A methionine on a helix, with lysines and asparagines nearby, marks this site on a thioredoxin family protein from Campylobacterota. The binder is an antibody Fv. Every structure and outcome here is computed, and no verdict rests on a measured affinity.

Target sequence: MLLLLFELEGFTIENSYNTAQYKALKSNKILLVFLTKKGCSACNKALMKMINSKRLTSLIEKNAVFVLVYRNQEESFPIEMLYTTQYPTLFFLDREELFTCKALRGNINITKTMDCLHP

Starting design: VH: QVQLLESGGGLVQPGGSLRLSCAASGFNLADYSMSWVRQAPGKGLEWVSGIIAILDTTYYADSVKGRFTISRDNSKNTLYLQMNSLRAEDTAVYYCARALHWLSLFLSLAYWGQGTLVTVSS VL: QSVLTQPPSASGTPGQRVTISCSGSSSNMDDDSVSWYQQLPGTAPKLLIYKNDTRPSGVPDRFSGSKSGTSASLAISGLQSEDEADYYCSALDDDFTTLVFGGGTKLTVL

Backbone model:
């Protein structure tokens, strides 16, 4: 599996859970997990909405490591801990993989997302 | 050094088909969101279709949905627009455009080709 | 489906400040997707502003963008004759996956 680092004006989207978790641990940042699946229109719309918010992307860059995880990618991620039947789901974890906020599902609210990104 | 070169335009009758090509150089096509934007003579810009790189997903304007297909061949670093069931209102200059930053959204189109003219007339 | 409305024309004299408006219909939320393009006669569009108010490298600082509610503005200060062009705004539509352009504004430098 090629580990690719996606960068948007200093805002990085990780594509490997393990890499993102390691970075969050080392930098003591929130691990922000966007759990999606292929062919999910609602997921794509939610991600595009998040990426196009300057306030949110600035806050993520400052306080979080953001990772995009596909349900069927089967790369080392804790399926049982990050379980959902609703897509997309946005999980908030601390550096030790403990939940720091309720997960957000479906039409991801930008303001609620930002509220959960304060250390 | 980023260059986009469209080709494949021409005169076609209504109901006909054309395939436009956009040869890219100076960057890897797979890494950037790409768009086709058209401009009818004397008219404004109209977004036609795009590929959002991070989603690896194609999107279309309602006016072309079901008739046009965007695709790419990463081994040739070339973007395509297959246009079927062409109509007079599809007459335009067609531009290929690339997003400003890698993984950036196609709505910040920083690099444009010269355009290729498609004329649909009987 | 989203419509971006621009005045069809604008004008100014050299050295003055001119603004061009771009009005959307209901997308006044957290989205920062407004871009502005300049199109000189016979040429492809050039990106002037993205993310509402950010200039890409190489665009003079006399071009500035802003957004308030569902309305965006491009301001051109120190107007020069070479600024005579068509100007287009763009934004994401309501589904956040397709792009909409405004109808364009023809700027005349008197």
């Amino acid at each position: 599996m090629l580990l690719l680092l996606f960068e948007l004006e200093g805002f990085t989207i990780e594509n490997s859970y393990n890499t993102a978790q390691y970075k969050a641990l080392k930098s003591n940042k929130i691990l922000l997990v966007f759990l999606t699946k292929k062919g999910c229109s609602a997921c794509n719309k939610a991600l595009m909405k998040m990426i196009n918010s300057k306030r949110l992307t600035s806050l993520i860059e400052k306080n979080a490591v953001f990772v995009l995880v596909y349900r069927n990618q089967e790369e080392s991620f804790p399926i049982e801990m990050l379980y959902t039947t609703q897509y997309p789901t946005l999980f908030f974890l601390d550096r030790e993989e403990l939940f720091t906020c309720k997960a957000l599902r479906g039409n991801i609210n930008i303001t609620k997302t930002m509220d959960c990104l304060h250390p | 050094q980023v260059q986009l070169l469209e080709s494949g335009g021409g005169l076609v009758q209504p109901g006909g088909s054309l395939r436009l090509s956009c040869a890219a150089s100076g960057f890897n096509l797979a890494d950037y969101s790409m768009s086709w934007v058209r401009q009818a003579p004397g008219k404004g810009l109209e977004w036609v279709s795009g590929i959002i790189a991070i989603l690896d997903t194609t999107y279309y304007a309602d006016s072309v949905k079901g008739r046009f297909t965007i695709s790419r061949d990463n081994s040739k670093n070339t973007l395509y627009l297959q246009m079927n069931s062409l109509r007079a209102e599809d007459t335009a200059v067609y531009y290929c455009a690339r997003a400003l930053h890698w993984l950036s959204l196609f709505l910040s189109l920083a690099y444009w080709g010269q355009g290729t003219l498609v004329t649909v007339s009987s | 489906q989203s419509v971006l409305t621009q005045p069809p024309s604008a004008s100014g004299t050299p050295g003055q400040r001119v603004t061009i408006s771009c009005s959307g219909s209901s997308s006044n939320m957290d989205d920062d997707s407004v871009s502005w393009y300049q199109q000189l006669p016979g040429t492809a569009p050039k990106l002037l502003i993205y993310k509402n108010d950010t200039r890409p490298s190489g665009v003079p600082d006399r071009f500035s963008g802003s957004k308030s509610g569902t309305s965006a503005s491009l301001a051109i200060s120190g107007l020069q004759s070479e600024d005579e062009a068509d100007y287009y705004c763009s934004a994401l539509d309501d589904d956040f996956t397709t792009l909409v352009f405004g109808g364009g504004t023809k700027l005349t430098v008197l």

Antibody residues are marked heavy or light and numbered sequentially along each chain. Each trial is compared with the baseline, the best design so far.

What happens with light D31L + K51Q + F96K?

The trial is predicted to be very harmful. In the baseline, light Asp31 grazes target Asn52, light Lys51 rests against target Glu9 and Lys54, and light Phe96 lies on target Lys49. The variant cannot be placed reliably, so repulsion between light Lys96 and target Lys49 is only one possible cause.

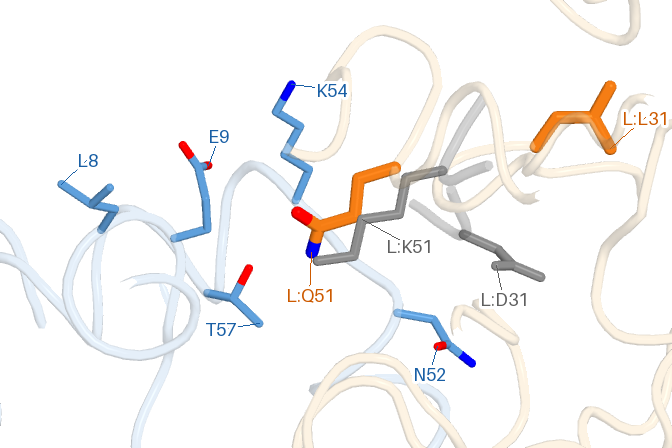
Light K51Q + D31L near target Glu9, Asn52 and Lys54, with old side chains gray, new ones orange and target residues blue. The close-ups each come from a single predicted structure, whose polar contacts are dashed; the text goes by what most predictions agree on, which may be fewer bonds.

How does heavy L103T + light D32V fare?

This pair is also predicted to be very harmful. Heavy Leu103 only brushes target Glu7, whereas light Asp32 hydrogen-bonds to the target backbone at Asn52 and Lys54. Valine may disturb that polar fit, but no dependable structure emerges to show it.

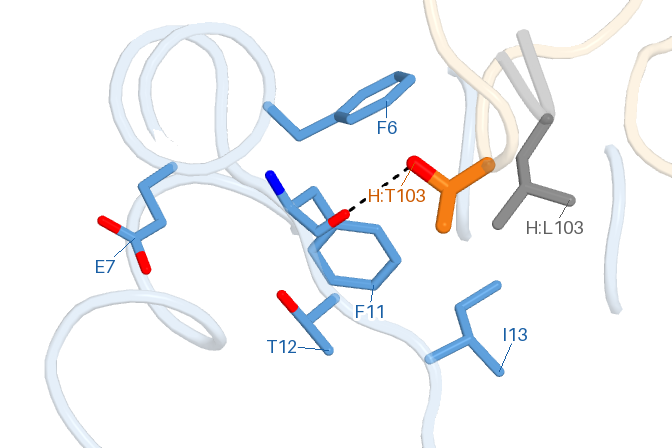
Heavy L103T beside target Glu7, Phe11, Thr12 and Ile13.

What about heavy L55N + light D30S?

Together they are predicted to be harmful. Heavy Leu55 sits against target Asn44 and Met48, while light Asp30 has no lasting partner. The new binding geometry is uncertain, though a polar asparagine plausibly suits methionine less well than leucine does.

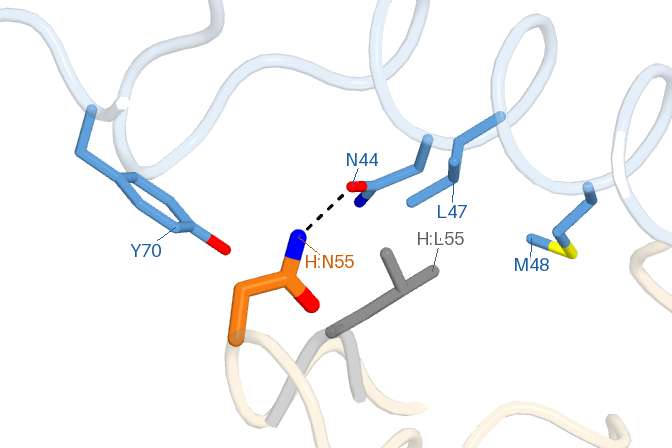
Heavy L55N with target Asn44, Leu47, Met48 and Tyr70.

What comes of heavy I52F + heavy W102R + light F96K?

The combination is predicted to be harmful. It alters heavy Ile52 on target Met48, heavy Trp102 on target Leu5 and Glu7, and light Phe96 on target Lys49. Trading aromatic rings for positive charges may be costly at a lysine-rich site, but the complex is too uncertain to single out a swap.

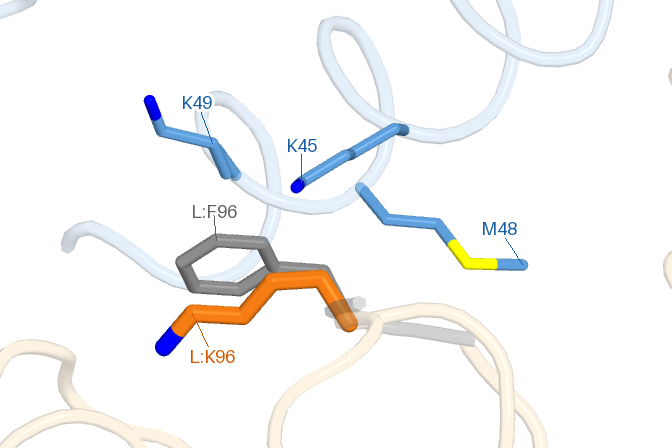
Light F96K near target Lys45, Met48 and Lys49.

What does light T54D do?

This swap is predicted to be helpful and enters the baseline. In CDR-L2, threonine only skims target Lys54, but aspartate forms a salt bridge with it, and that charge pairing probably explains the gain. Elsewhere, light Asp31 gains a salt bridge to target Arg55 and heavy Tyr59 settles on target Met48. Light Asp32 trades its backbone bonds and its contact with target Lys54 for a different hydrogen bond to target Asn52.

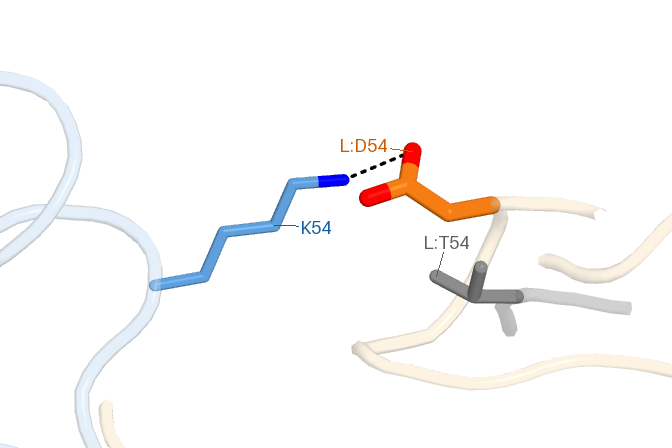
Light T54D beside target Lys54.

How does heavy I54V + light D32V compare?

It is predicted to be harmful. Heavy Ile54 nestles against target Ile13 and Leu68, while the shorter valine hardly reaches target Leu68 and Tyr70. Light Val32 loses the aspartate's hydrogen bond to target Asn52. Either loss could account for the decline.

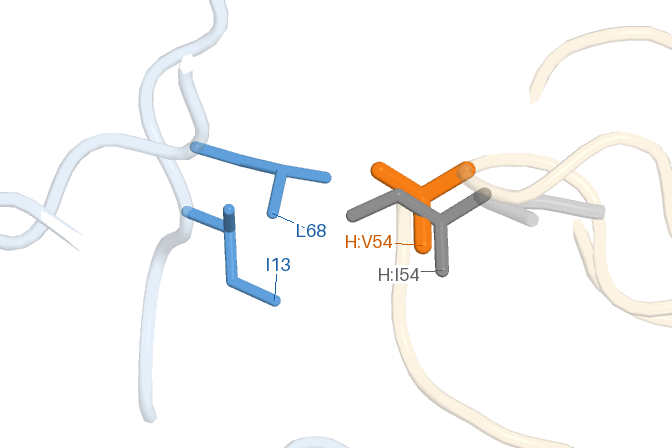
Heavy I54V with target Ile13 and Leu68.

What follows from light T97P?

On its own, the swap is predicted to be very harmful. Light Thr97 in CDR-L3 leans on target Lys45, and the proline variant has no trustworthy placement. Proline restricts the backbone and removes its amide hydrogen, so it may distort the loop.

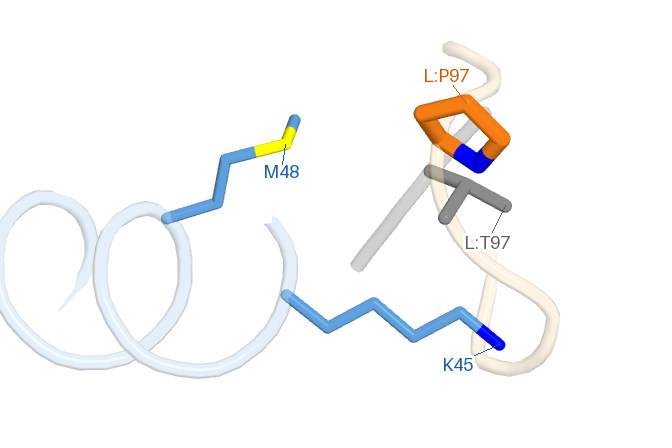
Light T97P near target Lys45 and Met48.

What is the effect of light D30E + D95W?

The pair is predicted to be harmful. Neither acid at light position 30 holds the target, and light Trp95 merely grazes target Lys45, as aspartate does. Light Phe96 even gains contact with that lysine. The contacts leave the result unexplained, although removing negative charge near a lysine may matter.

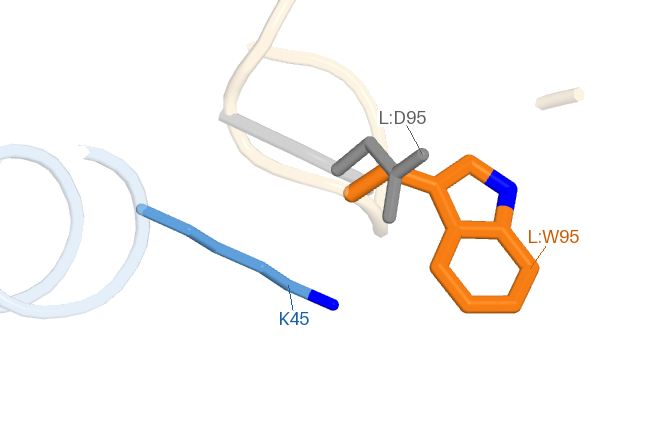
Light D95W beside target Lys45.

And light D30E alone?

It is predicted to be harmless, with about the same result, and the baseline keeps aspartate. Neither side chain makes a lasting target contact. This points to light D95W as the likely problem in the previous trial.

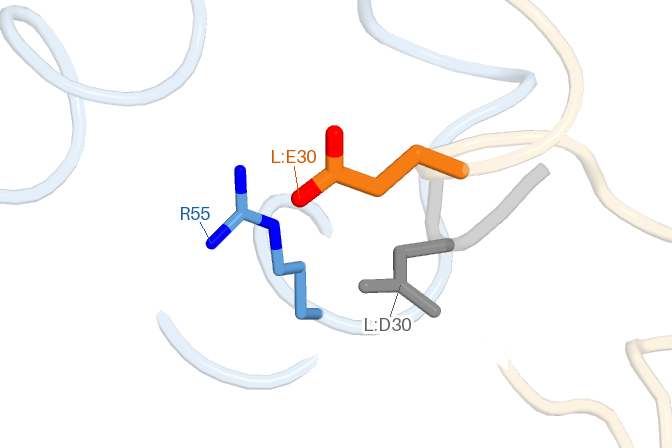
Light D30E with target Arg55.

What happens with heavy H101W + light D32T + light F96L?

The set is predicted to be harmful. Heavy His101 brushes target Glu7 and Leu8, whereas tryptophan lies on target Gly10 and Phe11. Light Thr32 touches target Asn52 without the former hydrogen bond, and light position 96 moves from target Met48 to Lys45 while keeping Lys49.

The antibody shifts and gains other contacts, including heavy Phe106 on target Met48, but heavy Leu55 and Tyr59 leave that methionine. Disturbing its cover may outweigh the gains.

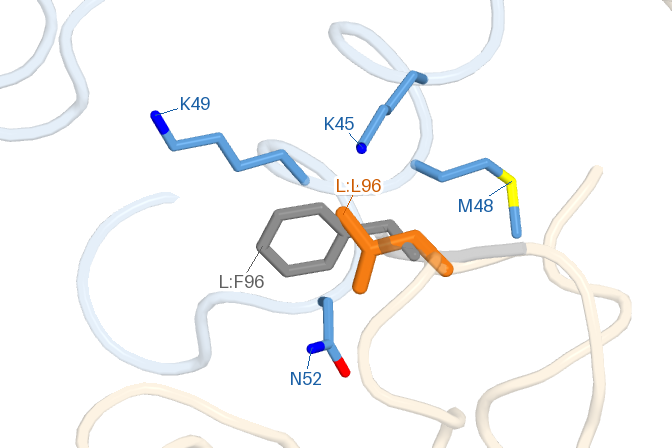
Light F96L among target Lys45, Met48, Lys49 and Asn52.

How does heavy T57K + Y59L turn out?

These CDR-H2 swaps are predicted to be very harmful. Heavy Thr57 hydrogen-bonds to target Asn44, which lysine scarcely touches. Heavy Tyr59 covers target Met48, but leucine finds no stable contact, and heavy Leu55 leaves the methionine too. A new hydrogen bond from heavy His101 to the backbone of target Glu9 apparently cannot compensate.

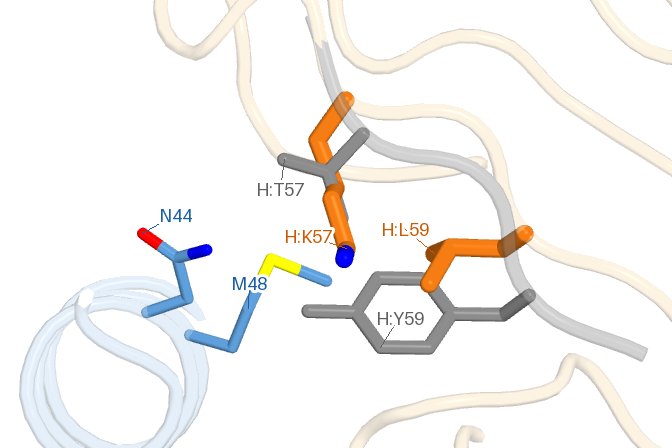
Heavy Y59L + T57K beside target Asn44 and Met48.

What about heavy H101L?

The swap is predicted to be harmless but brings no clear gain, so the baseline stands. Histidine's faint contact with target Glu7 and Leu8 disappears, while heavy Phe106 meets target Met48. The histidine seems to contribute little here.

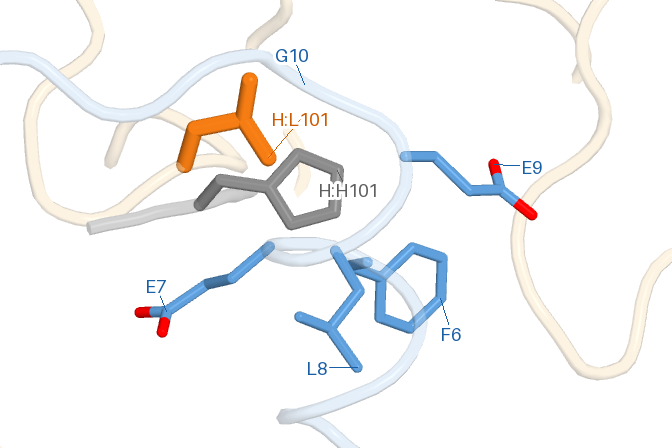
Heavy H101L near target Glu7, Leu8 and Glu9.

What does heavy L55I + L107G do?

The pair is predicted to be helpful, and both swaps are carried forward. Heavy Ile55 keeps leucine's contacts with target Asn44 and Met48. Heavy Gly107 gives up contact with target Asn52, and light Ser33 loses its backbone hydrogen bonds there. Meanwhile heavy Trp102 reaches target Thr12 and heavy Leu103 reaches target Phe11. Glycine may let CDR-H3 settle against this target loop, though neither swap is tested alone.

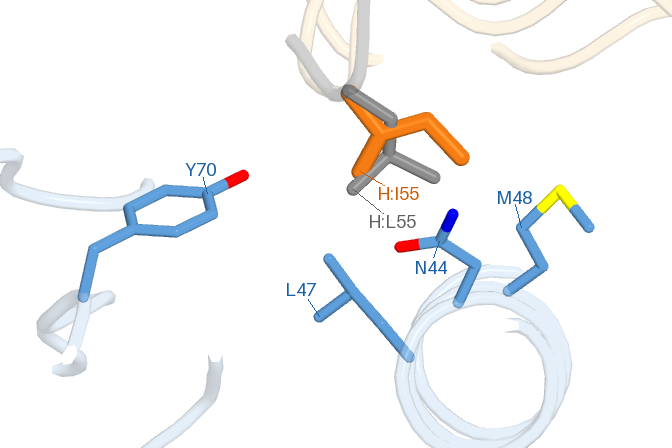
Heavy L55I with target Asn44, Leu47, Met48 and Tyr70.

What comes of heavy A53S + heavy L103T + light L99A?

This trial is predicted to be helpful and becomes the baseline. Heavy Thr103 keeps leucine's fit against target Phe11, Thr12 and Ile13 and adds a hydrogen bond to the Phe11 backbone. The other two positions lack stable target contacts before and after. Light Lys51 gains a hydrogen bond to target Thr57, while heavy Ile54 leaves target Ile13 and heavy Thr57 loses its bond to target Asn44.

Threonine's hydroxyl is a plausible contributor, but the credit cannot be divided. The same swap fares badly alongside light D32V in the starting design, so context probably matters.

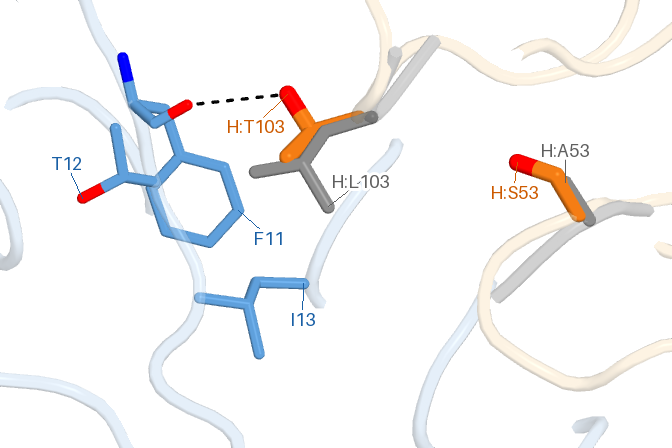
Heavy L103T + A53S with target Phe11, Thr12 and Ile13.

How does light D94L fare?

It is predicted to be harmful and is dropped. Neither residue holds the target directly, so the effect seems indirect. Light Asp32 and Lys51 gain hydrogen bonds to the target backbone, but heavy Ile52 leaves target Met48, heavy Thr103 leaves target Thr12, and the salt bridge from light Asp31 to target Arg55 breaks.

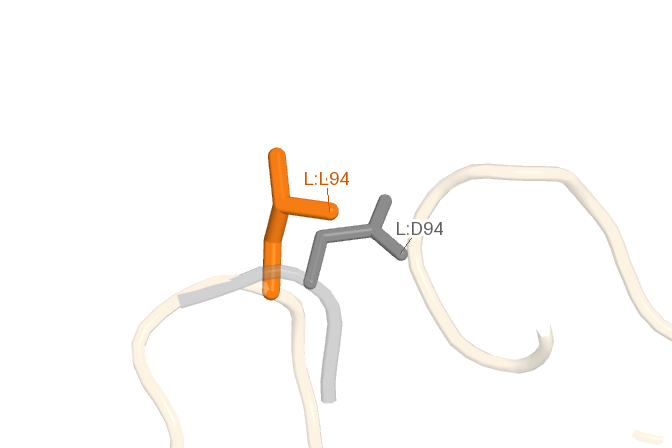
Light D94L, with no target residue close enough to be drawn.

Which design is best overall?

It carries heavy A53S + L55I + L103T + L107G and light T54D + L99A. It is predicted to be far better than the start, with a confidently modelled interface.

Final design: VH: QVQLLESGGGLVQPGGSLRLSCAASGFNLADYSMSWVRQAPGKGLEWVSGIISIIDTTYYADSVKGRFTISRDNSKNTLYLQMNSLRAEDTAVYYCARALHWTSLFGSLAYWGQGTLVTVSS VL: QSVLTQPPSASGTPGQRVTISCSGSSSNMDDDSVSWYQQLPGTAPKLLIYKNDDRPSGVPDRFSGSKSGTSASLAISGLQSEDEADYYCSALDDDFTTAVFGGGTKLTVL

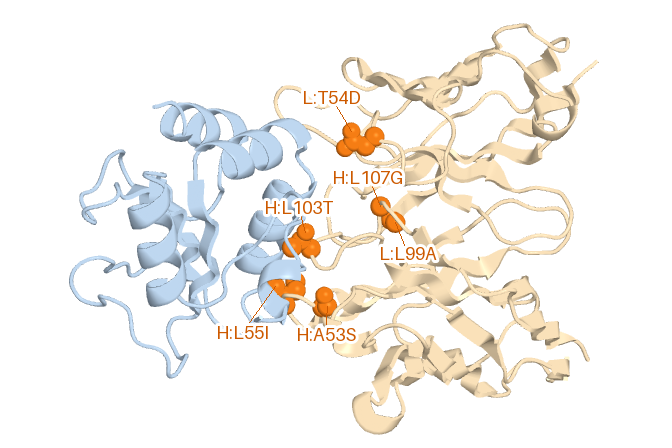
The whole final complex, with the target pale blue, the binder pale orange and side chains that differ from the start as orange spheres.

What does this target want from a binder?

The predictions favor nonpolar and aromatic cover for target Met48, supplied by heavy Ile52, Tyr59 and Leu105 and light Phe96, with heavy Ile55 nearby on target Asn44. Along the target loop from Phe11 to Ile13, they favor the broad ring of heavy Trp102 beside a small hydrogen-bonding side chain, heavy Thr103.

They also favor acids facing the target's positive charges: light Asp53 and Asp54 for target Lys54, light Asp31 for target Arg55, and light Asp95 for target Lys45. Light Ser33 and Lys51 add hydrogen bonds at target Asn52 and Thr57.

They argue against proline at light 97 and leucine at light 94. With less certainty, because the swaps come in groups, they also disfavor uncovering target Met48, adding positive charge near its helix, and replacing light Asp32 or Asp95.